A minibinder against a GAF domain-containing protein from Lactobacillaceae

A tyrosine on a helix of the target, offering both an aromatic ring and hydrogen-bonding groups, marked one end of the binding site. From there the site ran across a hydrophobic patch flanked by arginines to a strand and a lysine-bearing loop. The target was a GAF domain-containing protein from Lactobacillaceae, possibly represented here by a single domain, and the binder was a helical minibinder of 78 residues. All structures and effects on binding described here were predicted by computation, and none was measured.

Target sequence: MVTEEPSTIYDYQKLVNRVYHHSDFEFVGIALQAELYPYPIKWCFVAGNRNERFRKITLRRGFGIAGLVLRTGKPFYSNDLPKYTLSSAMYTPIAGAEALTAAAAIPLSSSTMGVVTGVLLAGYRDGKRQVSQESVKQLQGFIH

Starting binder sequence: MSEEEAKLLLFPKRFRRILRDIKRSKNPLGDLKFLIFFLKNSGLSKEEKRIVATLILGFFKDPEYEEIVEELVRVVRQ

Here is the predicted structure of the unmutated complex.
């Protein structure tokens, strides 16, 4: 094989747009973890965002929803985001910035190494629609 | 060895690193509280939750963690 690039760079903006346009989620985003110490986590690709505050979010390694999905390799979902946004906003800053009441998140892996390198998150603002394990499966379907 | 079997063997080691980082953080109590919230809402298996609970109990023995430890026991039993 002539090229050994660590997988073709995944077109994350296309993925975020595809999820957003083929679902009823009101917000979709991808956070990526930097490869160099101290491995900060940033929201890099979004759709359905109502402002640009996501660009100012920097999470330390292992911190918040994105950090724990990255470190555990496990999906997450919650319908109780306002509880944490109001009392412990530092742990859920994307939910605060986008006024999310519910969200589901899954890990994104490099296809060549199986290493978790990012997080795909999608959510609702209206306080009525809820996420479940089915929302996690829905997101997983977009990356398989 | 399958990828799933390899992940199960490495999971306690990976989780010890999370706990070590929490213990060294500026707010171990708040970080641990959020970790428990995450565990309640994660895709961890029942066995993985049991392993995690055992590790947390071993790492956080001081009296200031007693209330959080009680919440952890409730989460694991679900």
């Amino acid at each position: 094989m002539v090229t050994e690039e660590p997988s073709t760079i995944y077109d994350y903006q296309k993925l975020v747009n595809r999820v957003y346009h083929h679902s009823d989620f009101e917000f979709v985003g991808i956070a990526l973890q930097a490869e160099l110490y101290p491995y900060p986590i940033k929201w890099c690709f979004v759709a359905g965002n109502r402002n640009e505050r996501f660009r100012k979010i920097t999470l330390r390694r292992g911190f918040g929803i994105a950090g724990l999905v990255l470190r555990t390799g496990k999906p997450f979902y919650s319908n109780d985001l306002p509880k944490y946004t109001l009392s412990s906003a530092m742990y859920t800053p994307i939910a605060g910035a986008e006024a999310l009441t519910a969200a589901a998140a899954i890990p994104l892996s490099s296809s060549t190494m199986g290493v978790v390198t990012g997080v795909l998150l999608a959510g609702y603002r209206d306080g009525k629609r809820q996420v479940s394990q089915e929302s996690v499966k829905q997101l997983q379907g977009f990356i398989h | 060895m399958s990828e799933e079997e390899a992940k199960l063997l490495l999971f306690p080691k990976r989780f010890r690193r999370i706990l070590r980082d929490i213990k060294r953080s500026k707010n171990p109590l708040g970080d641990l509280k959020f970790l428990i919230f995450f565990l309640k809402n994660s895709g961890l298996s029942k066995e993985e939750k049991r392993i995690v609970a055992t590790l947390i109990l071993g790492f956080f023995k001081d009296p200031e963690y007693e209330e959080i430890v009680e919440e952890l026991v409730r989460v694991v039993r679900q």

The binder's second helix supplied most of the starting interface. Its G30 and D31 hydrogen-bonded to the tyrosine, target Y91, while F34, L35, F37 and F38 covered a patch that included target I65, L68, V69 and F76. On the first and third helices, binder D21 and E48 formed salt bridges with target R71 and K74, respectively. Each variant was made from, and compared with, the working design, meaning the best one found up to that point.

The first variant combined F34P, F37W, N41Q and L44M. Binder F34 had nestled among target G64, I65, L68, Y84, Y91 and T92, while F37 and N41 met target F76 and L44 met target K74. It was a far poorer predicted binder, with no reliable placement on the target. Proline probably disturbed the helix as well as removing a central ring, although its effect was not isolated.

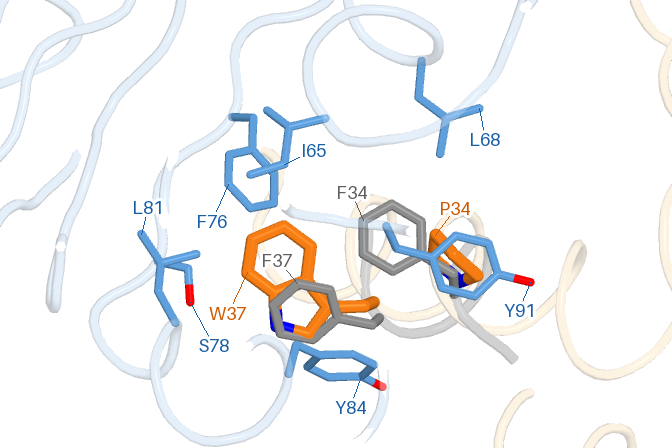
Binder F34P and F37W are overlaid on the earlier pose near target L68, F76, Y84 and Y91, with old side chains gray, new ones orange and target residues blue. The close-ups each come from a single predicted structure, whose polar contacts are dashed; the text goes by what most predictions agree on, which may be fewer bonds.

L35A and S42G altered a leucine resting on target L68 and a loop serine grazing target P75 and F76. The pair was expected to hurt severely, and no convincing complex emerged. Lost hydrophobic bulk and a more flexible loop were both plausible causes.

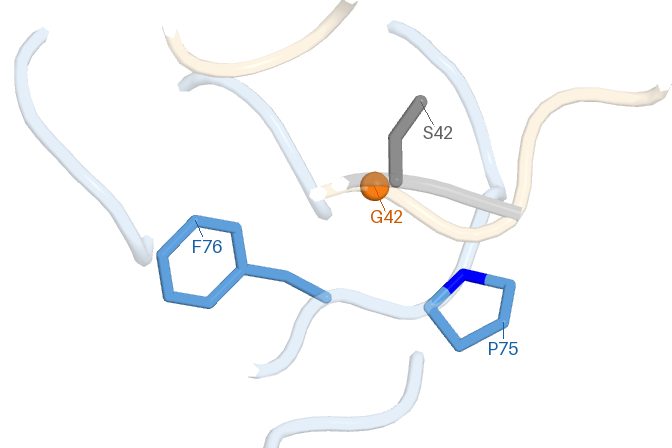
Binder S42G is overlaid on the earlier pose beside target P75 and F76.

Aromatic rings were introduced by D21Y, N27Y, N41F and S42F. Binder D21 had paired with target R71, N41 had met target F76 and shared a backbone hydrogen bond with target Y77, and the other two made only glancing contact. These substitutions were predicted to be very harmful. The binding geometry became uncertain, perhaps because a salt bridge was removed or the rings crowded the target's strand.

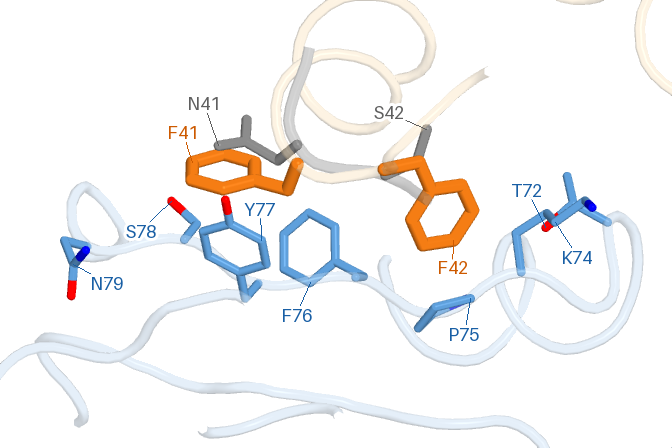
Binder N41F and S42F are superimposed on the earlier pose along target P75, F76, Y77 and S78.

R17A shortened a first-helix residue that brushed target R71, and G43V replaced a loop glycine whose backbone bonded to that of target P75. The result was a better predicted binder and became the working design. Binder V43 gave up that bond but rested against target Q133, while S42 gained a hydrogen bond to the target's P75 backbone and E48 packed against target K74. A closer fit of the loop as a whole may have explained the gain.

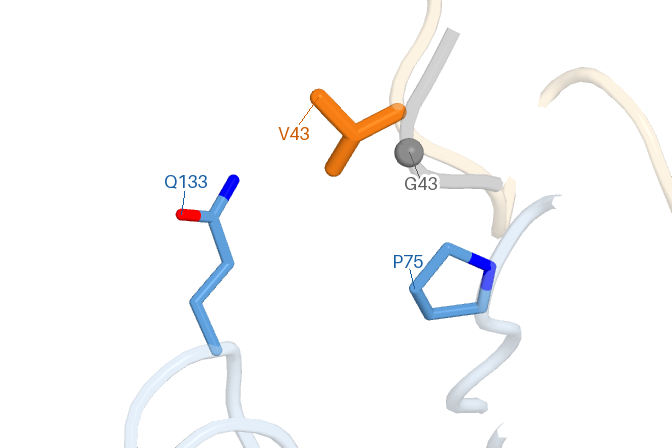
Binder G43V is shown with target P75 and Q133.

R14Y and V43T changed another light contact with target R71 and the valine lying on target Q133. They were expected to hurt. Binder Y14 stayed marginal, T43 only skimmed the target, and G30 lost its hydrogen bond to target Y91. The interface seemed to loosen at both ends, but neither substitution could be blamed alone.

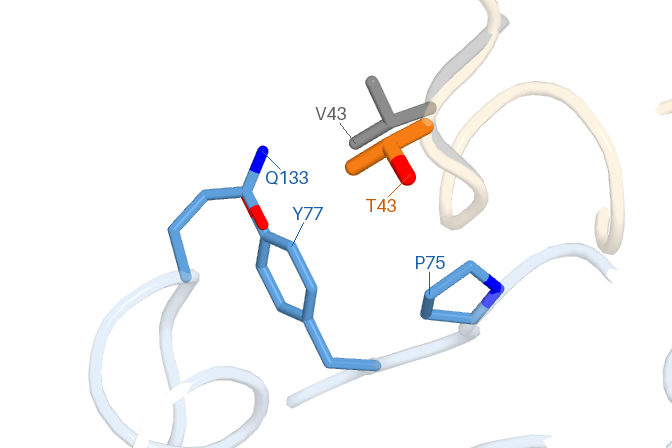
Binder V43T appears beside target P75, Y77 and Q133.

Next came F38Y and N41L. Binder F38 had sat against target L68, V69 and F76, and N41 along target F76, Y77 and S78. This variant was a much poorer predicted binder and could not be placed with confidence. Burying a tyrosine hydroxyl in a nonpolar patch may have been costly, as may losing the polar side chain at position 41.

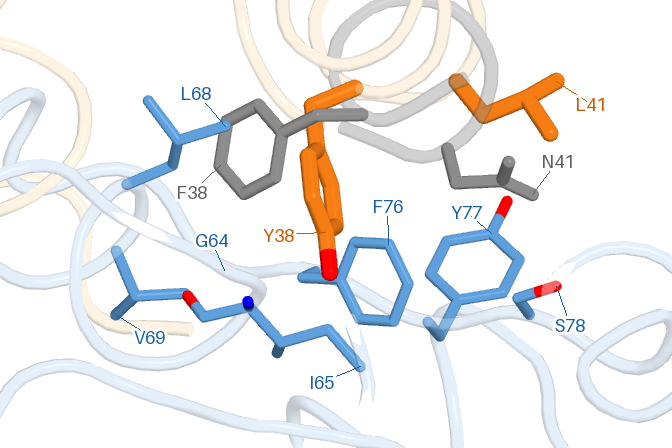
Binder F38Y and N41L are overlaid on the earlier pose near target L68, V69, F76 and Y77.

K7A and A17I, at positions grazing target G114 and R71, accompanied D31R and L35V. Binder D31 had formed a salt bridge with target R60 and hydrogen bonds with target Y91, and L35 had leaned on target L68. The combination was predicted to be strongly harmful. Although I17 now met target R71 and R31 lay against target F63 and Y91, the aspartate's polar bonds vanished and V35 scarcely reached target L68. Binder G30, F34 and V43 also lost contacts. Reversing a charge beside target R60 was a likely contributor.

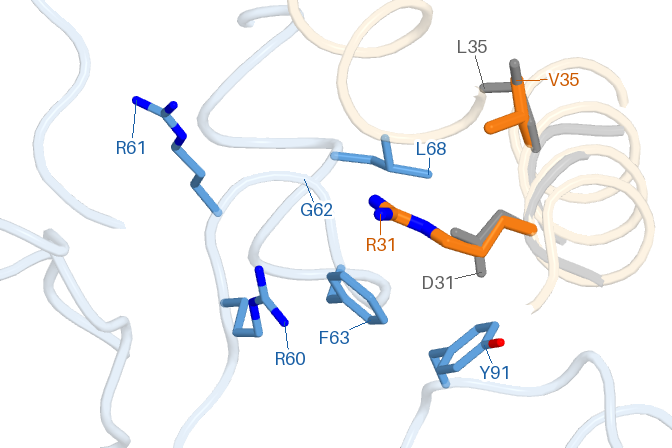
Binder D31R and L35V are shown with target R60, F63, L68 and Y91.

D21F and L35A replaced the acidic partner of target R71 and the leucine on target L68. A far poorer predicted binder resulted. Binder F21 lay against target R60 and F63, A35 hardly touched target L68, D31 lost its salt bridge to target R60, and F34 parted from target I65. New aromatic packing apparently could not repay the lost charge pairs and thinner hydrophobic center.

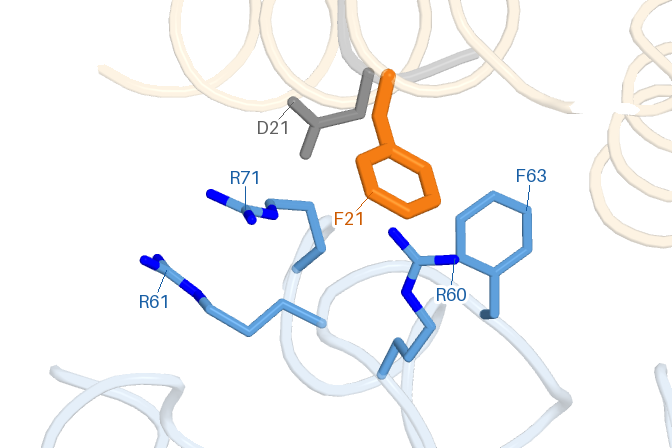
Binder D21F is drawn among target R60, R61, F63 and R71.

F11L and F34L exchanged two phenylalanines for leucine, one just reaching target T72 and the other enclosed by target G64, I65, L68, Y91 and T92. The exchange was expected to hurt greatly and left no dependable binding mode. Position 34 was the likelier cause, since leucine lacks the ring's broad, flat surface.

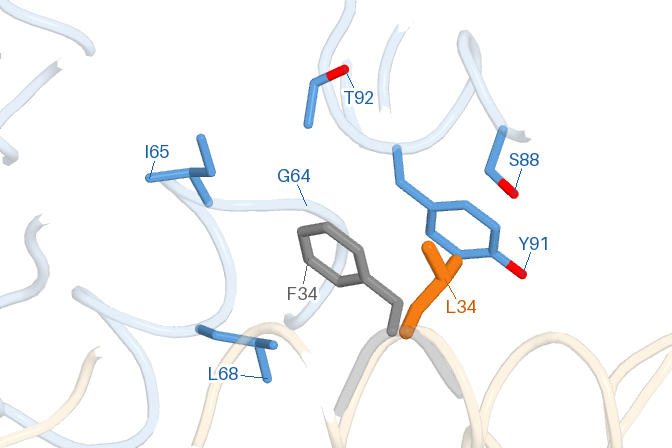
Binder F34L is superimposed on the earlier pose among target I65, L68, Y91 and T92.

R14Q and F38M affected a slight contact with target R71 and the ring covering target L68, V69 and F76. Together they were predicted to be very harmful, and the binder's position was unresolved. Methionine is hydrophobic but flexible, so the result suggested that shape mattered at position 38.

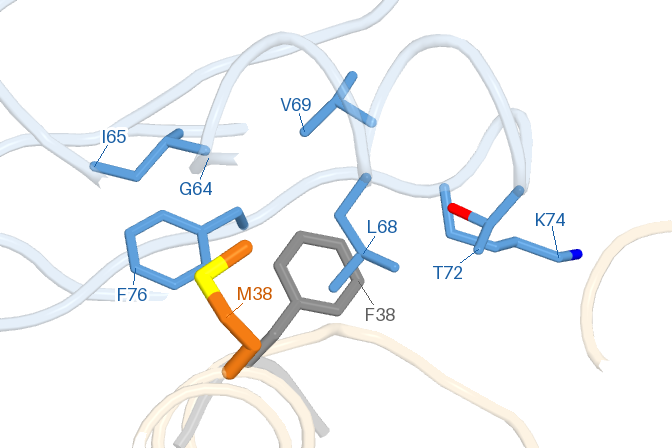
Binder F38M is shown near target L68, V69 and F76.

A17Q and V43S placed polar groups where alanine had brushed target R71 and valine had met target Q133. They were predicted to be harmless but offered no gain, so the working design was kept. Binder Q17 remained peripheral, S43 only grazed target K74 and P75, and E48 lost its packing on target K74. The valine's contact with target Q133 therefore appeared dispensable.

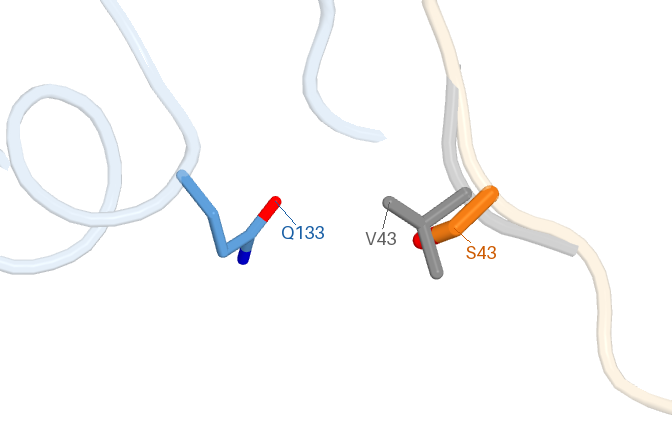
Binder V43S appears with target Q133.

A17Q was then combined with D21Q, F34M and E48Y. Besides the alanine near target R71, these replaced the acids paired with target R71 and K74 and the ring between target L68 and Y91. The variant was a far poorer predicted binder without a well-defined complex. Losing salt bridges and central packing together probably removed too much support.

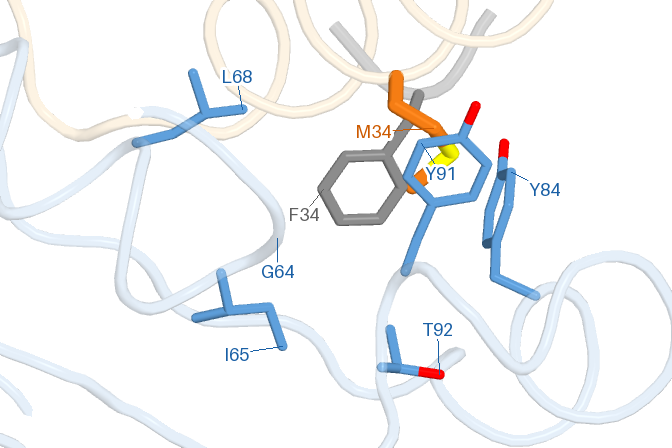
Binder F34M is overlaid on the earlier pose near target I65, L68, Y91 and T92.

I18V trimmed a first-helix side chain lying on target L68 and R71, and N27R lengthened a loop residue that skimmed target Y91. This pair was expected to help, and both substitutions were carried forward. Binder V18 kept the same partners, and R27 only brushed target M90. Elsewhere, binder R14 settled against target T72 and the V43 backbone bonded to target K74. A small repositioning may have been responsible, since contacts at the substituted positions did not explain the gain.

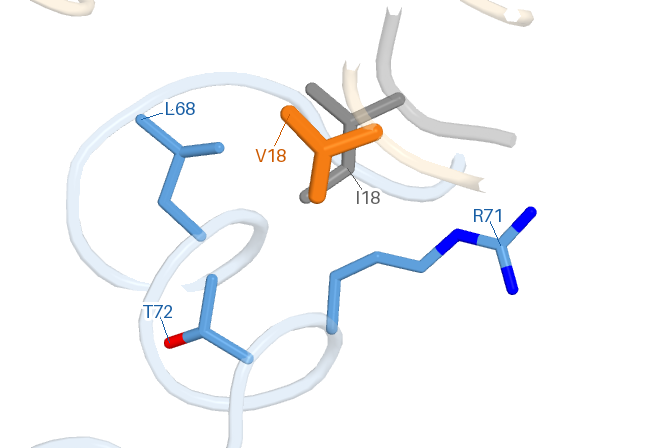
Binder I18V is shown beside target L68, R71 and T72.

F15L, G30A, N41R and E47A followed. Binder F15 had grazed target T72, the G30 backbone had bonded to target Y91, N41 had lain along the target's strand, and E47 had no stable partner on the target. The set was predicted to be helpful and entered the working design. Binder R41 retained the backbone bond to target Y77 and added a salt bridge to target D80. A30 kept its bond, while L15 and A47 made no lasting contact. The new charge pair was the most visible explanation, though helix-favoring alanine in place of glycine could also have contributed.

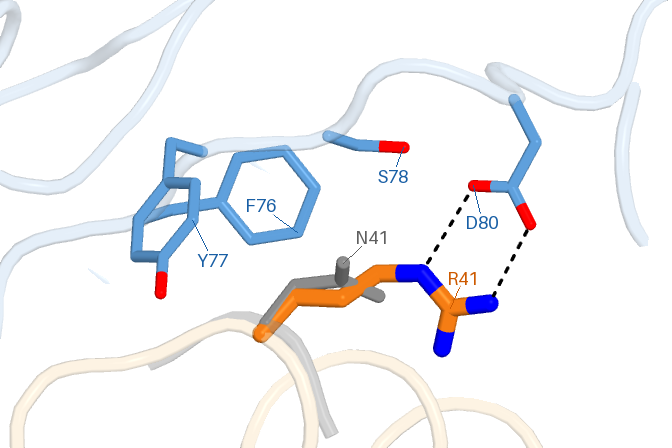
Binder N41R is drawn with target F76, Y77, S78 and D80.

Another variant carried D21S, S25N, S42P and E48F. Binder D21 and E48 had paired with target R71 and K74, S25 had brushed target R60, and S42 had bonded to the backbone of target P75. These substitutions were expected to hurt badly, and no trustworthy arrangement was found. Removing both acids was a plausible cause, compounded by proline's inability to donate a hydrogen bond.

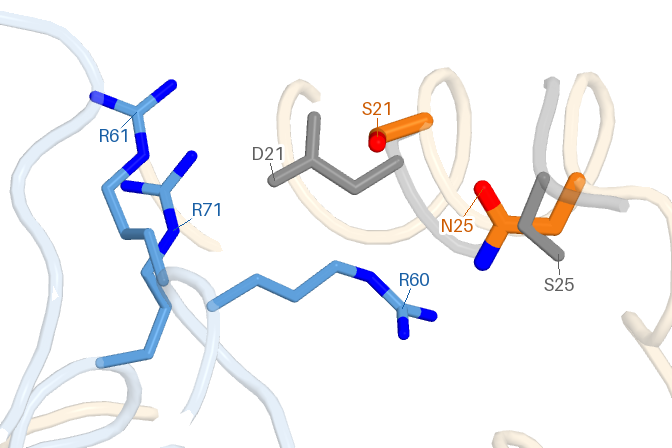
Binder D21S and S25N are superimposed on the earlier pose near target R60, R61 and R71.

V43Y and L44E changed adjacent loop residues. The valine had touched target P75, Y77 and Q133 and bonded through its backbone to target K74, on which the leucine also rested. This was a poorer predicted binder. Binder Y43 barely reached target K74, E44 made no stable contact, S42 lost its hydrogen bond and E48 its packing. D21 gained a salt bridge to target R61, but the bulkier, more acidic loop apparently fitted less well.

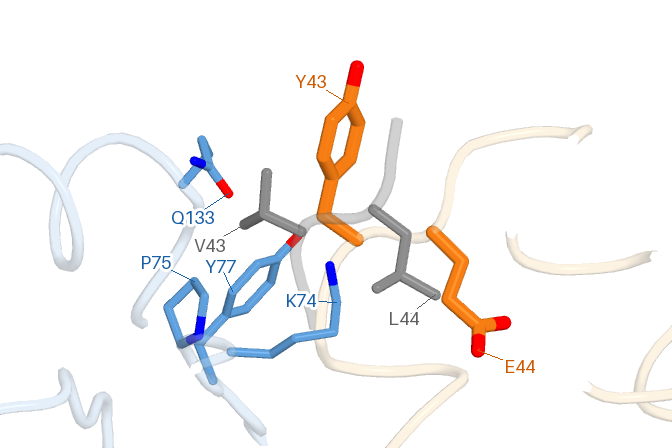
Binder V43Y and L44E appear with target K74, P75, Y77 and Q133.

R14N and R41M removed two arginines. Binder R14 had lain on target T72 and bonded to the backbone of target G114, while R41 had engaged the target's strand and D80. The change was predicted to be very harmful. Binder N14 bonded instead to the backbone of target R71, and M41 packed against target F76 and Y77 without the salt bridge or backbone bond. Binder V43 also left target P75. New contacts from binder E3 and K7 seemingly could not offset the weaker hold on the strand.

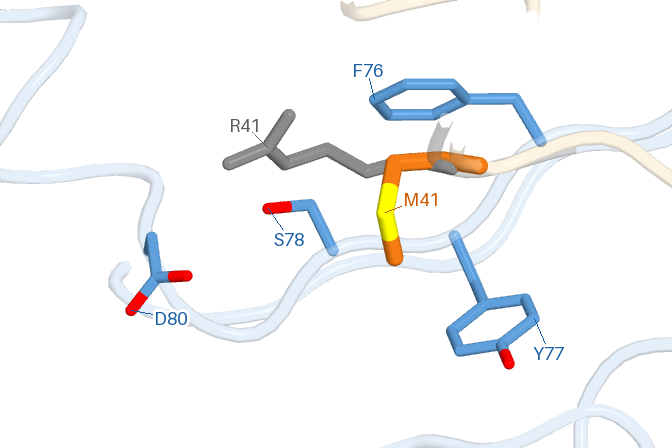
Binder R41M is shown beside target F76, Y77, S78 and D80.

The best design overall thus carried F15L, R17A, I18V, N27R, G30A, N41R, G43V and E47A. It was a far better predicted binder than the starting sequence, and its interface was modelled with confidence.

Final binder sequence: MSEEEAKLLLFPKRLRAVLRDIKRSKRPLADLKFLIFFLKRSVLSKAEKRIVATLILGFFKDPEYEEIVEELVRVVRQ

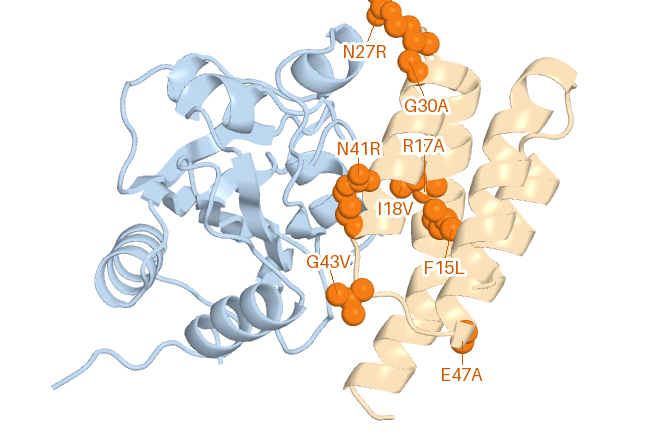
The whole final complex is shown with the target pale blue, the binder pale orange and side chains that differ from the start as orange spheres.

Because substitutions always came in groups, preferences at single positions remained inferences. The predictions favored a hydrophobic face on the binder's second helix, with phenylalanines at 34, 37 and 38 and leucine at 35 covering the target from Y91 across I65, L68 and V69 to F76. Around it they favored complementary charges: binder D21, D31 and E48 opposite target R71, R60 and K74, and binder R41 opposite target D80. The best models also held backbone hydrogen bonds from binder positions 30 and 31 to target Y91 and from 41 to target Y77, followed by a loop with serine at 42, a compact residue such as valine at 43 and leucine at 44. The changes to avoid, by these predictions, were replacing the central phenylalanines, shortening binder L35, neutralizing or reversing the paired charges, and putting large rings or an acid into that loop.